# Designing a minibinder for 4-hydroxy-4-methyl-2-oxoglutarate aldolase

The target is 4-hydroxy-4-methyl-2-oxoglutarate aldolase: MSATVFATTDIADDYGDAVYVLAPKFHSFGGVTRFCGPVKTLLAFEDNTKVRAAVEGKGDGQVLVVNGGASKRCALFGGNLAKLAADNGWAGIIINGCVRDTAELAGEQVGIKALAVHPRKSQKRDLGIYDVPVKFAGVRIYPGDWIYADEDGIILSPVKLDL

The starting binder is: MIKEATVEYKGEKYEVFVDTETNRIKAIQPDDKDGPLAIVDFDDEDLEDPDSENVDWEFLSEIFGLSKEELIEIIKKAKEEIYSR

Co-folded model of the target and the binder:
Amino acid sequence: MSATVFATTDIADDYGDAVYVLAPKFHSFGGVTRFCGPVKTLLAFEDNTKVRAAVEGKGDGQVLVVNGGASKRCALFGGNLAKLAADNGWAGIIINGCVRDTAELAGEQVGIKALAVHPRKSQKRDLGIYDVPVKFAGVRIYPGDWIYADEDGIILSPVKLDL
Amino acid sequence: MIKEATVEYKGEKYEVFVDTETNRIKAIQPDDKDGPLAIVDFDDEDLEDPDSENVDWEFLSEIFGLSKEELIEIIKKAKEEIYSR
């Protein structure tokens, strides 16, 4: 999506306390390691029905931010969903939880950050809530906030930065 | 509109989400740490009915380590906070 020229280190230096940094516990899995966009939030626990529904829709350069409660019992996101996200124009996905199909994830042109990997799939019970604030990694993330992510971390801004 | 409030109970913080247009509880989660979270959909009648089949109280009690009565107290405090604004 965006051919964005930024580094999170430069943003942190330039913006100081005007931006927030997510706790450094996420690893990159996608074929794109630098991505940014406006946030769509999702609250979902061990159920990826609504993760799938989100990435089946038009991404419009958004970053889907999923609070999965840091569950390490199953994956919320895998190769099929990464292909959908890439095909539908999502800039990236950030999951407070696990992913799977890492070889497939690496082949997709979309940003993917997650806590860890897990081979088991999640449930399909149509549970989850879009567009509420989510809190994890030491920050509170609102729909419409902006994410800037790269190899060095994830920055949250309440507004689009003028880079 | 879904609004949220944080309730402290026995040294732990819980965030409760309420759809204020329908007065229904939509989610309960730990506020200041990672952990299981519950996506739900019930109302005041379910809270007041000890035998309601619309709420899986055994599951909620297990994931939060709290009794049904404790969970109801947390939910009521959250609603008081939300509606007092």

All structures and effects described here are computed predictions, and none has been confirmed by experiment.

## Q29R

The binder's Gln29, on strand 3, brushes the target's Leu43 and Asn67. What happens with arginine there? The predicted effect is strongly negative, and the binder can no longer be placed reliably. The longer, charged side chain may not fit this spot.

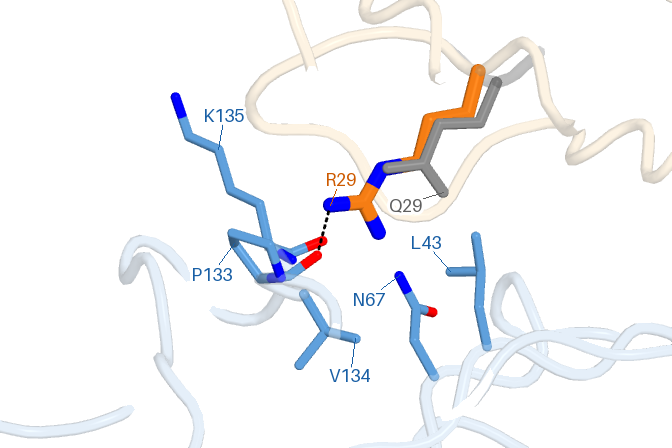
Q29R beside the target's Leu43, Asn67, Val134 and Lys135, with the old side chain gray, the new one orange and target residues blue. Only one of the repeated predictions is pictured each time, with dashes for its possible hydrogen bonds; only those that persist from model to model count as bonds in the text.

## P36V and F59Y

The binder's loop residue Pro36 rests against the target's Phe45, while Phe59, on helix 2, has no lasting contact. How do valine and tyrosine compare? The predicted effect is positive, and this variant becomes the working design.

Val36 grazes the target's Gly69, and Tyr59 its Phe45. The binder's Asp34 and Gly35 lose some contacts, but Ile2 reaches the target's Ile129, and Gln29 meets its Val134 and hydrogen-bonds to its Pro133 backbone. The binder seems to settle differently, though neither replacement can be credited alone.

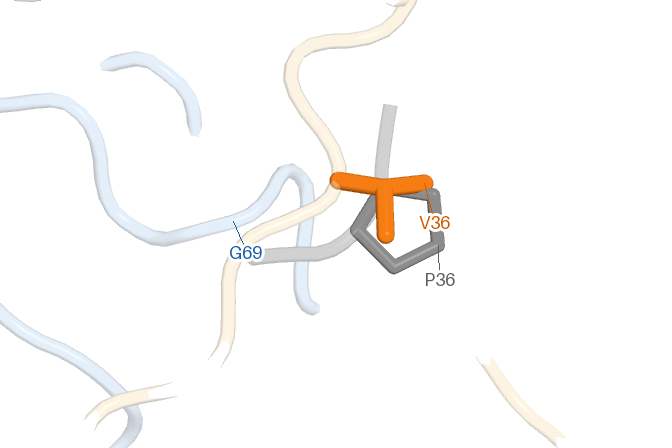
P36V near the target's Gly69, with the old binder laid onto the new pose.

## P30L and K33D

The binder's Pro30 lightly touches the target's Lys135, and Lys33 shares a backbone hydrogen bond with the target's Ala137. What do leucine and aspartate bring? Their predicted effect is positive, and both join the working design.

Leu30 keeps the light touch. Asp33 retains the Ala137 bond and adds hydrogen bonds to the target's Lys25 and Gly138 backbone. An acid plausibly suits this lysine-bearing patch, although the pair is not separated.

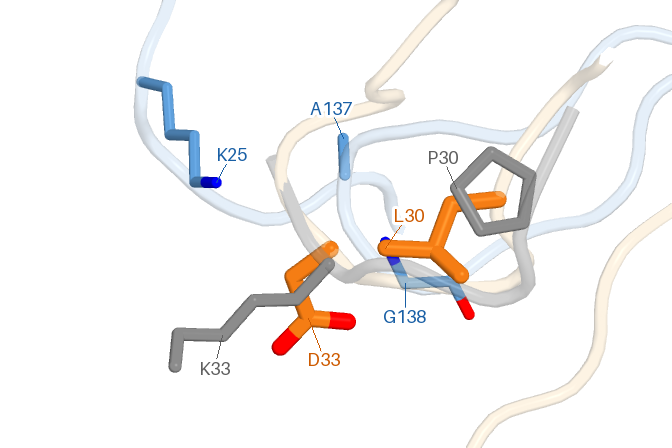
K33D and P30L, with the target's Lys25, Ala137 and Gly138.

## R24K

Does it matter which basic residue occupies binder position 24, where arginine has no lasting target contact? The predicted effect of lysine is neutral, so Arg24 stays. Lysine keeps the charge and likewise stays clear of the target.

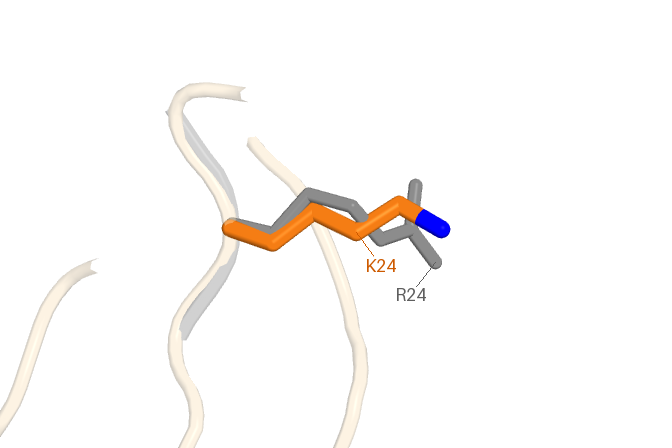
R24K, with no target residue close enough to draw.

## D31Y and D34S

The binder's Asp31 and Asp34 form salt bridges with the target's Lys135 and Lys25, respectively. How do tyrosine and serine fare in this loop? The predicted effect is sharply negative, with no dependable placement of the binder. Losing both charge pairs is a likely cause.

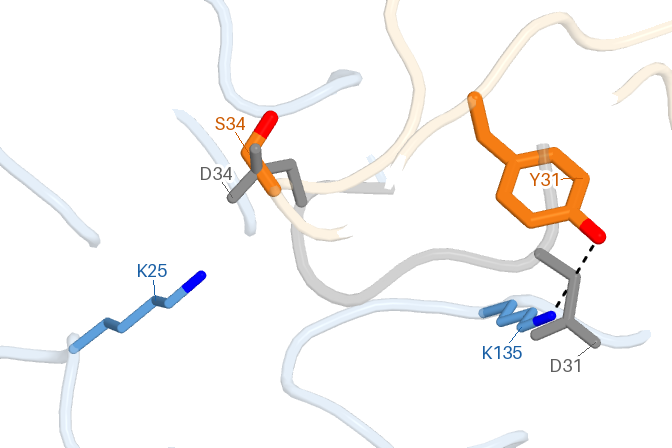
D34S and D31Y, with the target's Lys25 and Lys135.

## E4T and A27Q

The binder's Glu4 lies against the target's Pro133, and Ala27 just reaches its Leu43 and Ile129. What follows from threonine and glutamine? A strongly negative predicted effect, and an uncertain binding position. Glutamine may crowd the hydrophobic patch, but the threonine could also contribute.

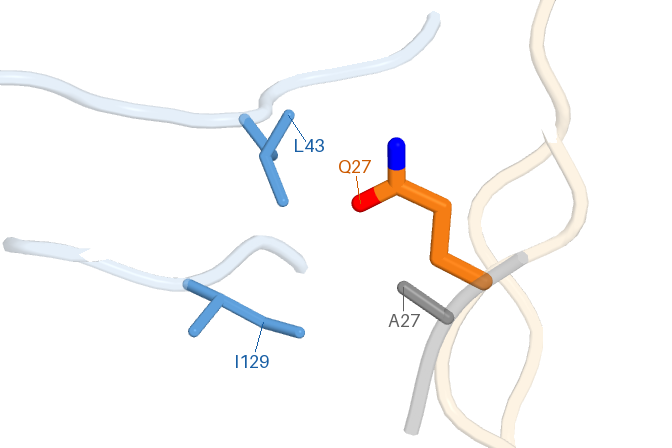
A27Q beside the target's Leu43 and Ile129.

## Q29K and D31K

In the working design, Gln29 hydrogen-bonds to the target's Asn67 and to its backbone at Pro133 and Lys135, while Asp31 pairs with Lys135. What if both become lysine? The predicted effect is heavily negative, leaving no trustworthy arrangement of the complex. Lysine cannot both donate and accept hydrogen bonds as an amide does, and the new positive charges probably repel the target's Lys135.

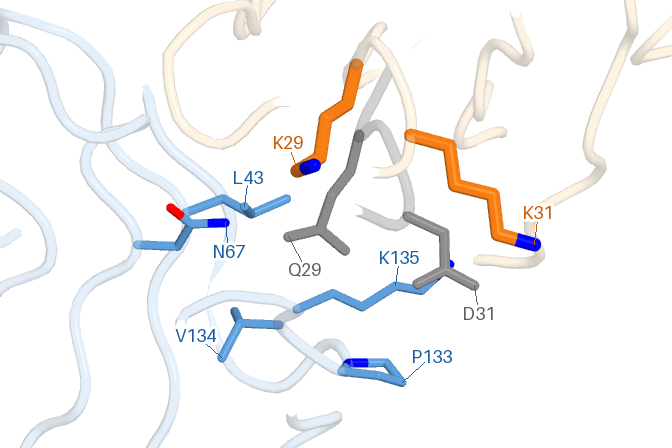
Q29K and D31K, with the target's Leu43, Asn67, Pro133, Val134 and Lys135.

## N23S and L47I

Neither Asn23, on the binder's strand 3, nor Leu47, on helix 1, steadily touches the target. Do serine and isoleucine make a difference? The predicted effect is negligible, and neither is kept. Both are conservative replacements that remain outside the interface.

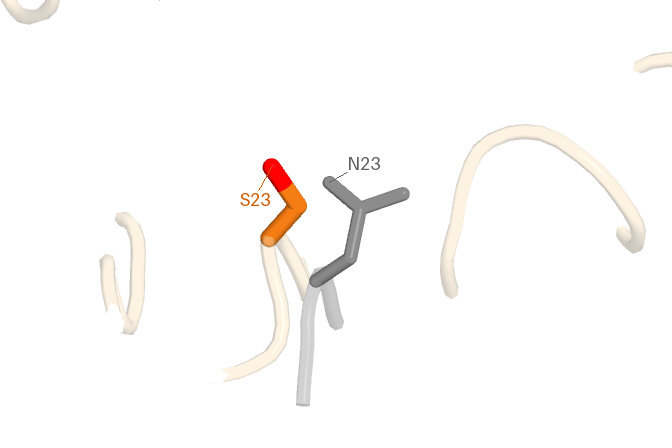
N23S, with no target residue within drawing range.

## E4D and E15I

The binder's Glu4 contacts the target's Pro133, and Glu15 forms a salt bridge with its Arg140. How do aspartate and isoleucine compare? Together their predicted effect is neutral, and the working design stands.

Asp4 still meets Pro133, whereas Ile15 only skims the target's Lys135 and Arg140. The binder's Gln29 also loses its bond to Pro133. The salt bridge seems dispensable, unless the replacements offset each other.

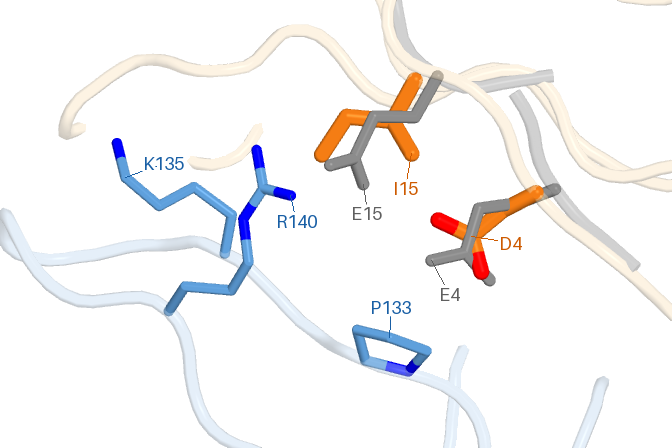
E4D and E15I, with the target's Pro133, Lys135 and Arg140.

## D34I and G35V

The binder's Asp34 pairs with the target's Lys25, and the backbones of Asp34 and Gly35 hydrogen-bond to the target's Asn96 and Asn67, respectively. What do isoleucine and valine do here? Their predicted effect is strongly negative, and no reliable complex emerges. The charge is gone, and two branched side chains may deny the loop a shape that glycine allows.

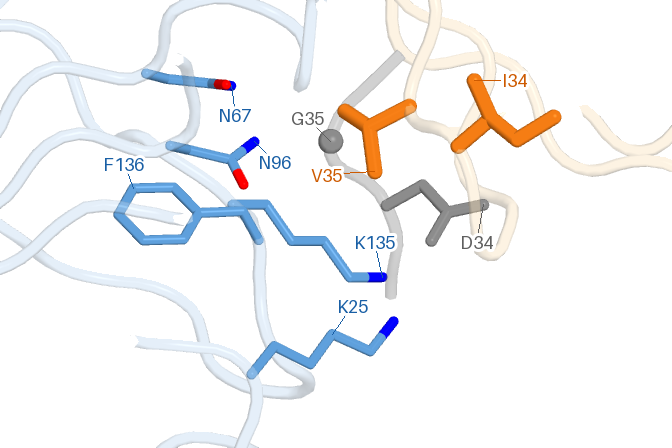
G35V and D34I, with the target's Lys25, Asn67, Asn96, Lys135 and Phe136.

## I2W and L37V

The binder's Ile2 sits against the target's Ile129 and Val132, and Leu37, on strand 4, against its Leu43 and Asn67. What comes of enlarging one and shortening the other? The predicted effect is very negative.

Trp2 trades Ile129 for the target's Pro133 and a hydrogen bond to its Asp131 backbone. Val37 keeps Leu43 but loses Asn67, while the binder's Ile39 gains the target's Ala44 and Leu127. The new contacts evidently do not compensate, perhaps because the original side chains fit more snugly.

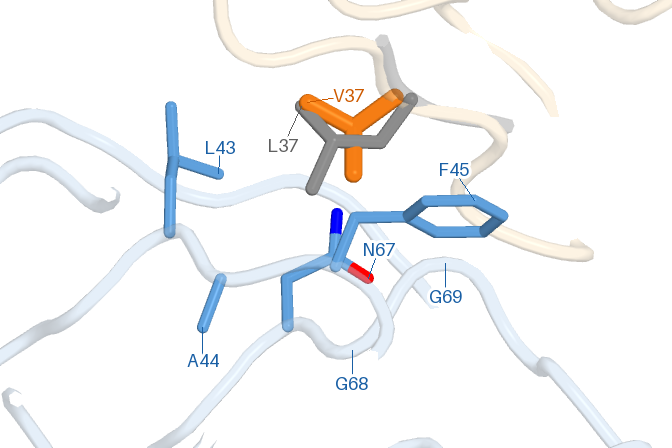
L37V among the target's Leu43, Ala44, Phe45, Asn67, Gly68 and Gly69.

## F17A and I39R

The binder's Phe17 covers the target's Leu43 and Val132, and Ile39 also meets Leu43. How do alanine and arginine fare? The predicted effect is deeply negative, and the binder's position becomes uncertain. Removing a ring and adding a charge probably spoils the hydrophobic cluster around Leu43.

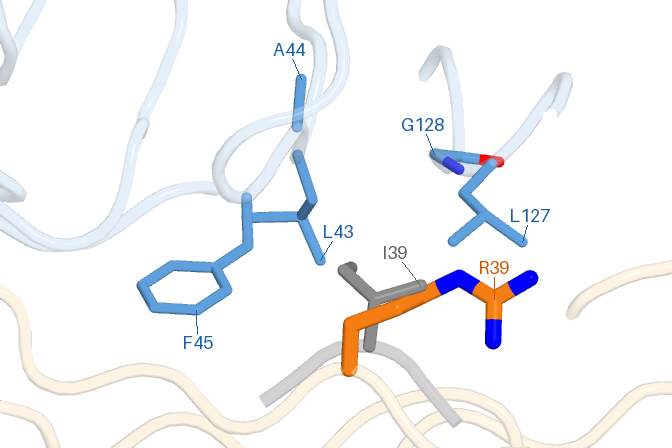
I39R, with the target's Leu43, Ala44, Phe45, Leu127 and Gly128.

## Q29N

Besides making its hydrogen bonds, the binder's Gln29 nestles against the target's Val134 and Lys135. What if the amide sits one carbon closer to the backbone? The predicted effect is negative. Asn29 still bonds to the target's Asn67 and Lys135 backbone, but loses the Pro133 bond and the close packing, suggesting that reach matters as well as chemistry.

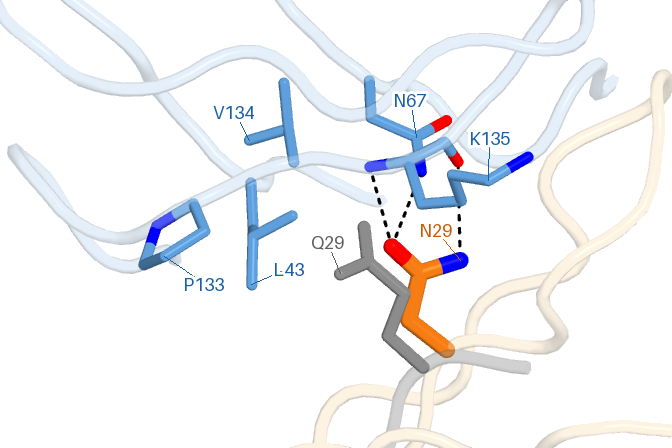
Q29N, with the target's Leu43, Asn67, Pro133, Val134 and Lys135.

## E4S

What happens when the binder's Glu4, lying against the target's Pro133, shrinks to serine? The predicted effect is positive, and Ser4 enters the working design. Serine makes no lasting target contact, so the contacts do not explain the gain. That a small residue works here does cast more suspicion on A27Q in the earlier pairing with E4T.

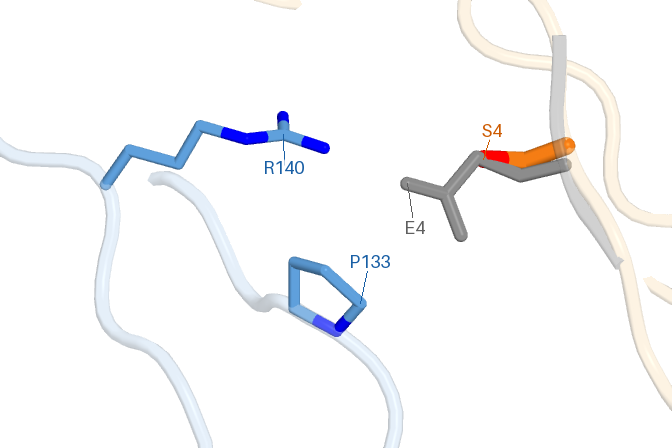
E4S, with the target's Pro133 and Arg140.

## R24K and I28S

The binder's Arg24 and Ile28, both on strand 3, lack steady target contacts. What do lysine and serine change? The predicted effect is negative, although neither new residue engages the target. Since R24K alone was neutral, I28S is the likelier cause, perhaps by loosening the strand that carries Gln29.

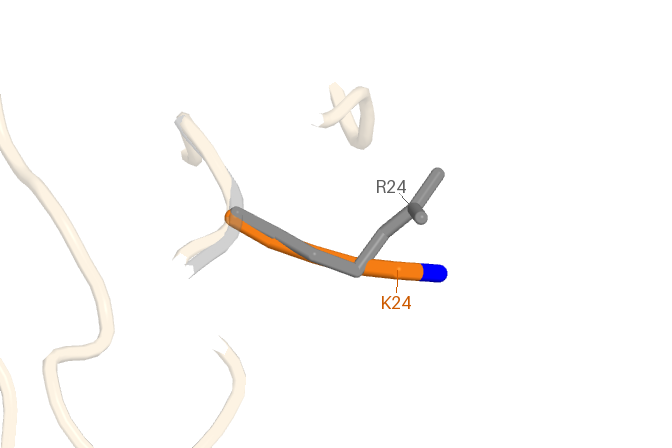
R24K, with no target residue near enough to show.

## R24K and V40F

Like Arg24, the binder's loop residue Val40 has no regular target contact. What if Lys24 comes with phenylalanine there? The predicted effect is neutral, and neither is carried forward. Both stay off the target. The binder's Ile39 gains the target's Ala44 and Gly128, and Tyr59 settles against its Phe45, without evident benefit.

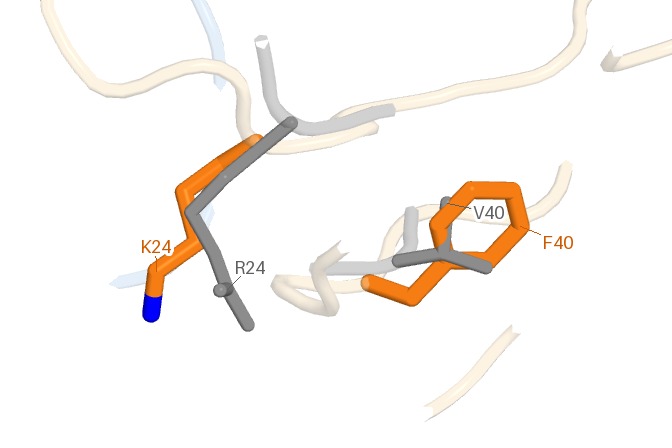
R24K and V40F, with no target residue close enough to appear.

## E15A and D31F

The binder's Glu15 and Asp31 form salt bridges with the target's Arg140 and Lys135, respectively. How do alanine and phenylalanine serve? The predicted effect is strongly negative, with no credible placement of the binder. Glu15 was replaced earlier without net cost, whereas every variant lacking Asp31 fares badly. That points to Asp31, although it is never replaced alone.

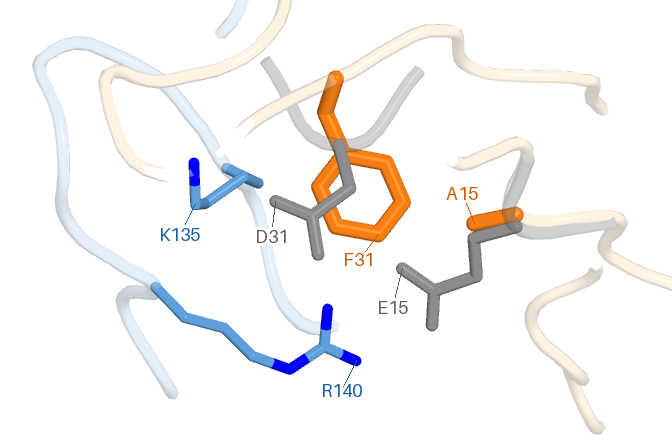
D31F and E15A near the target's Lys135 and Arg140, with the variant laid onto the earlier design's pose.

## What this target wants from a binder

The best design combines E4S, P30L, K33D, P36V and F59Y. Its interface is confidently modelled, and the predicted effect relative to the start is strongly positive.

Its sequence is: MIKSATVEYKGEKYEVFVDTETNRIKAIQLDDDDGVLAIVDFDDEDLEDPDSENVDWEYLSEIFGLSKEELIEIIKKAKEEIYSR

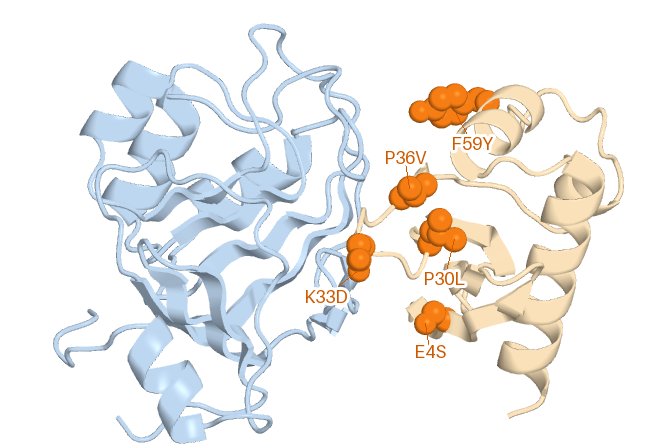
The final complex, with the target pale blue, the binder pale orange and side chains that differ from the start as orange spheres.

The predictions favor glutamine at binder position 29, long enough to lie against the target's Val134 and hydrogen-bond to its Asn67 and the backbone at Pro133 and Lys135. Asparagine does worse, and arginine much worse.

They also favor an acidic binder loop, with Asp31 facing the target's Lys135, Asp33 and Asp34 near its Lys25, and a flexible Gly35. Hydrophobic Ile2, Phe17, Leu37 and Ile39 on the binder cover the target's Leu43, Ile129 and Val132. Evidence for both groups comes from paired replacements, so individual contributions remain uncertain.

Serine is preferred at binder position 4, while Glu15's salt bridge appears less important. The predictions argue against positive charge at binder positions 29 and 31, stripping the loop's acids, and shrinking or charging the hydrophobic cluster. More tentatively, they favor keeping Ala27 small and Ile28 hydrophobic.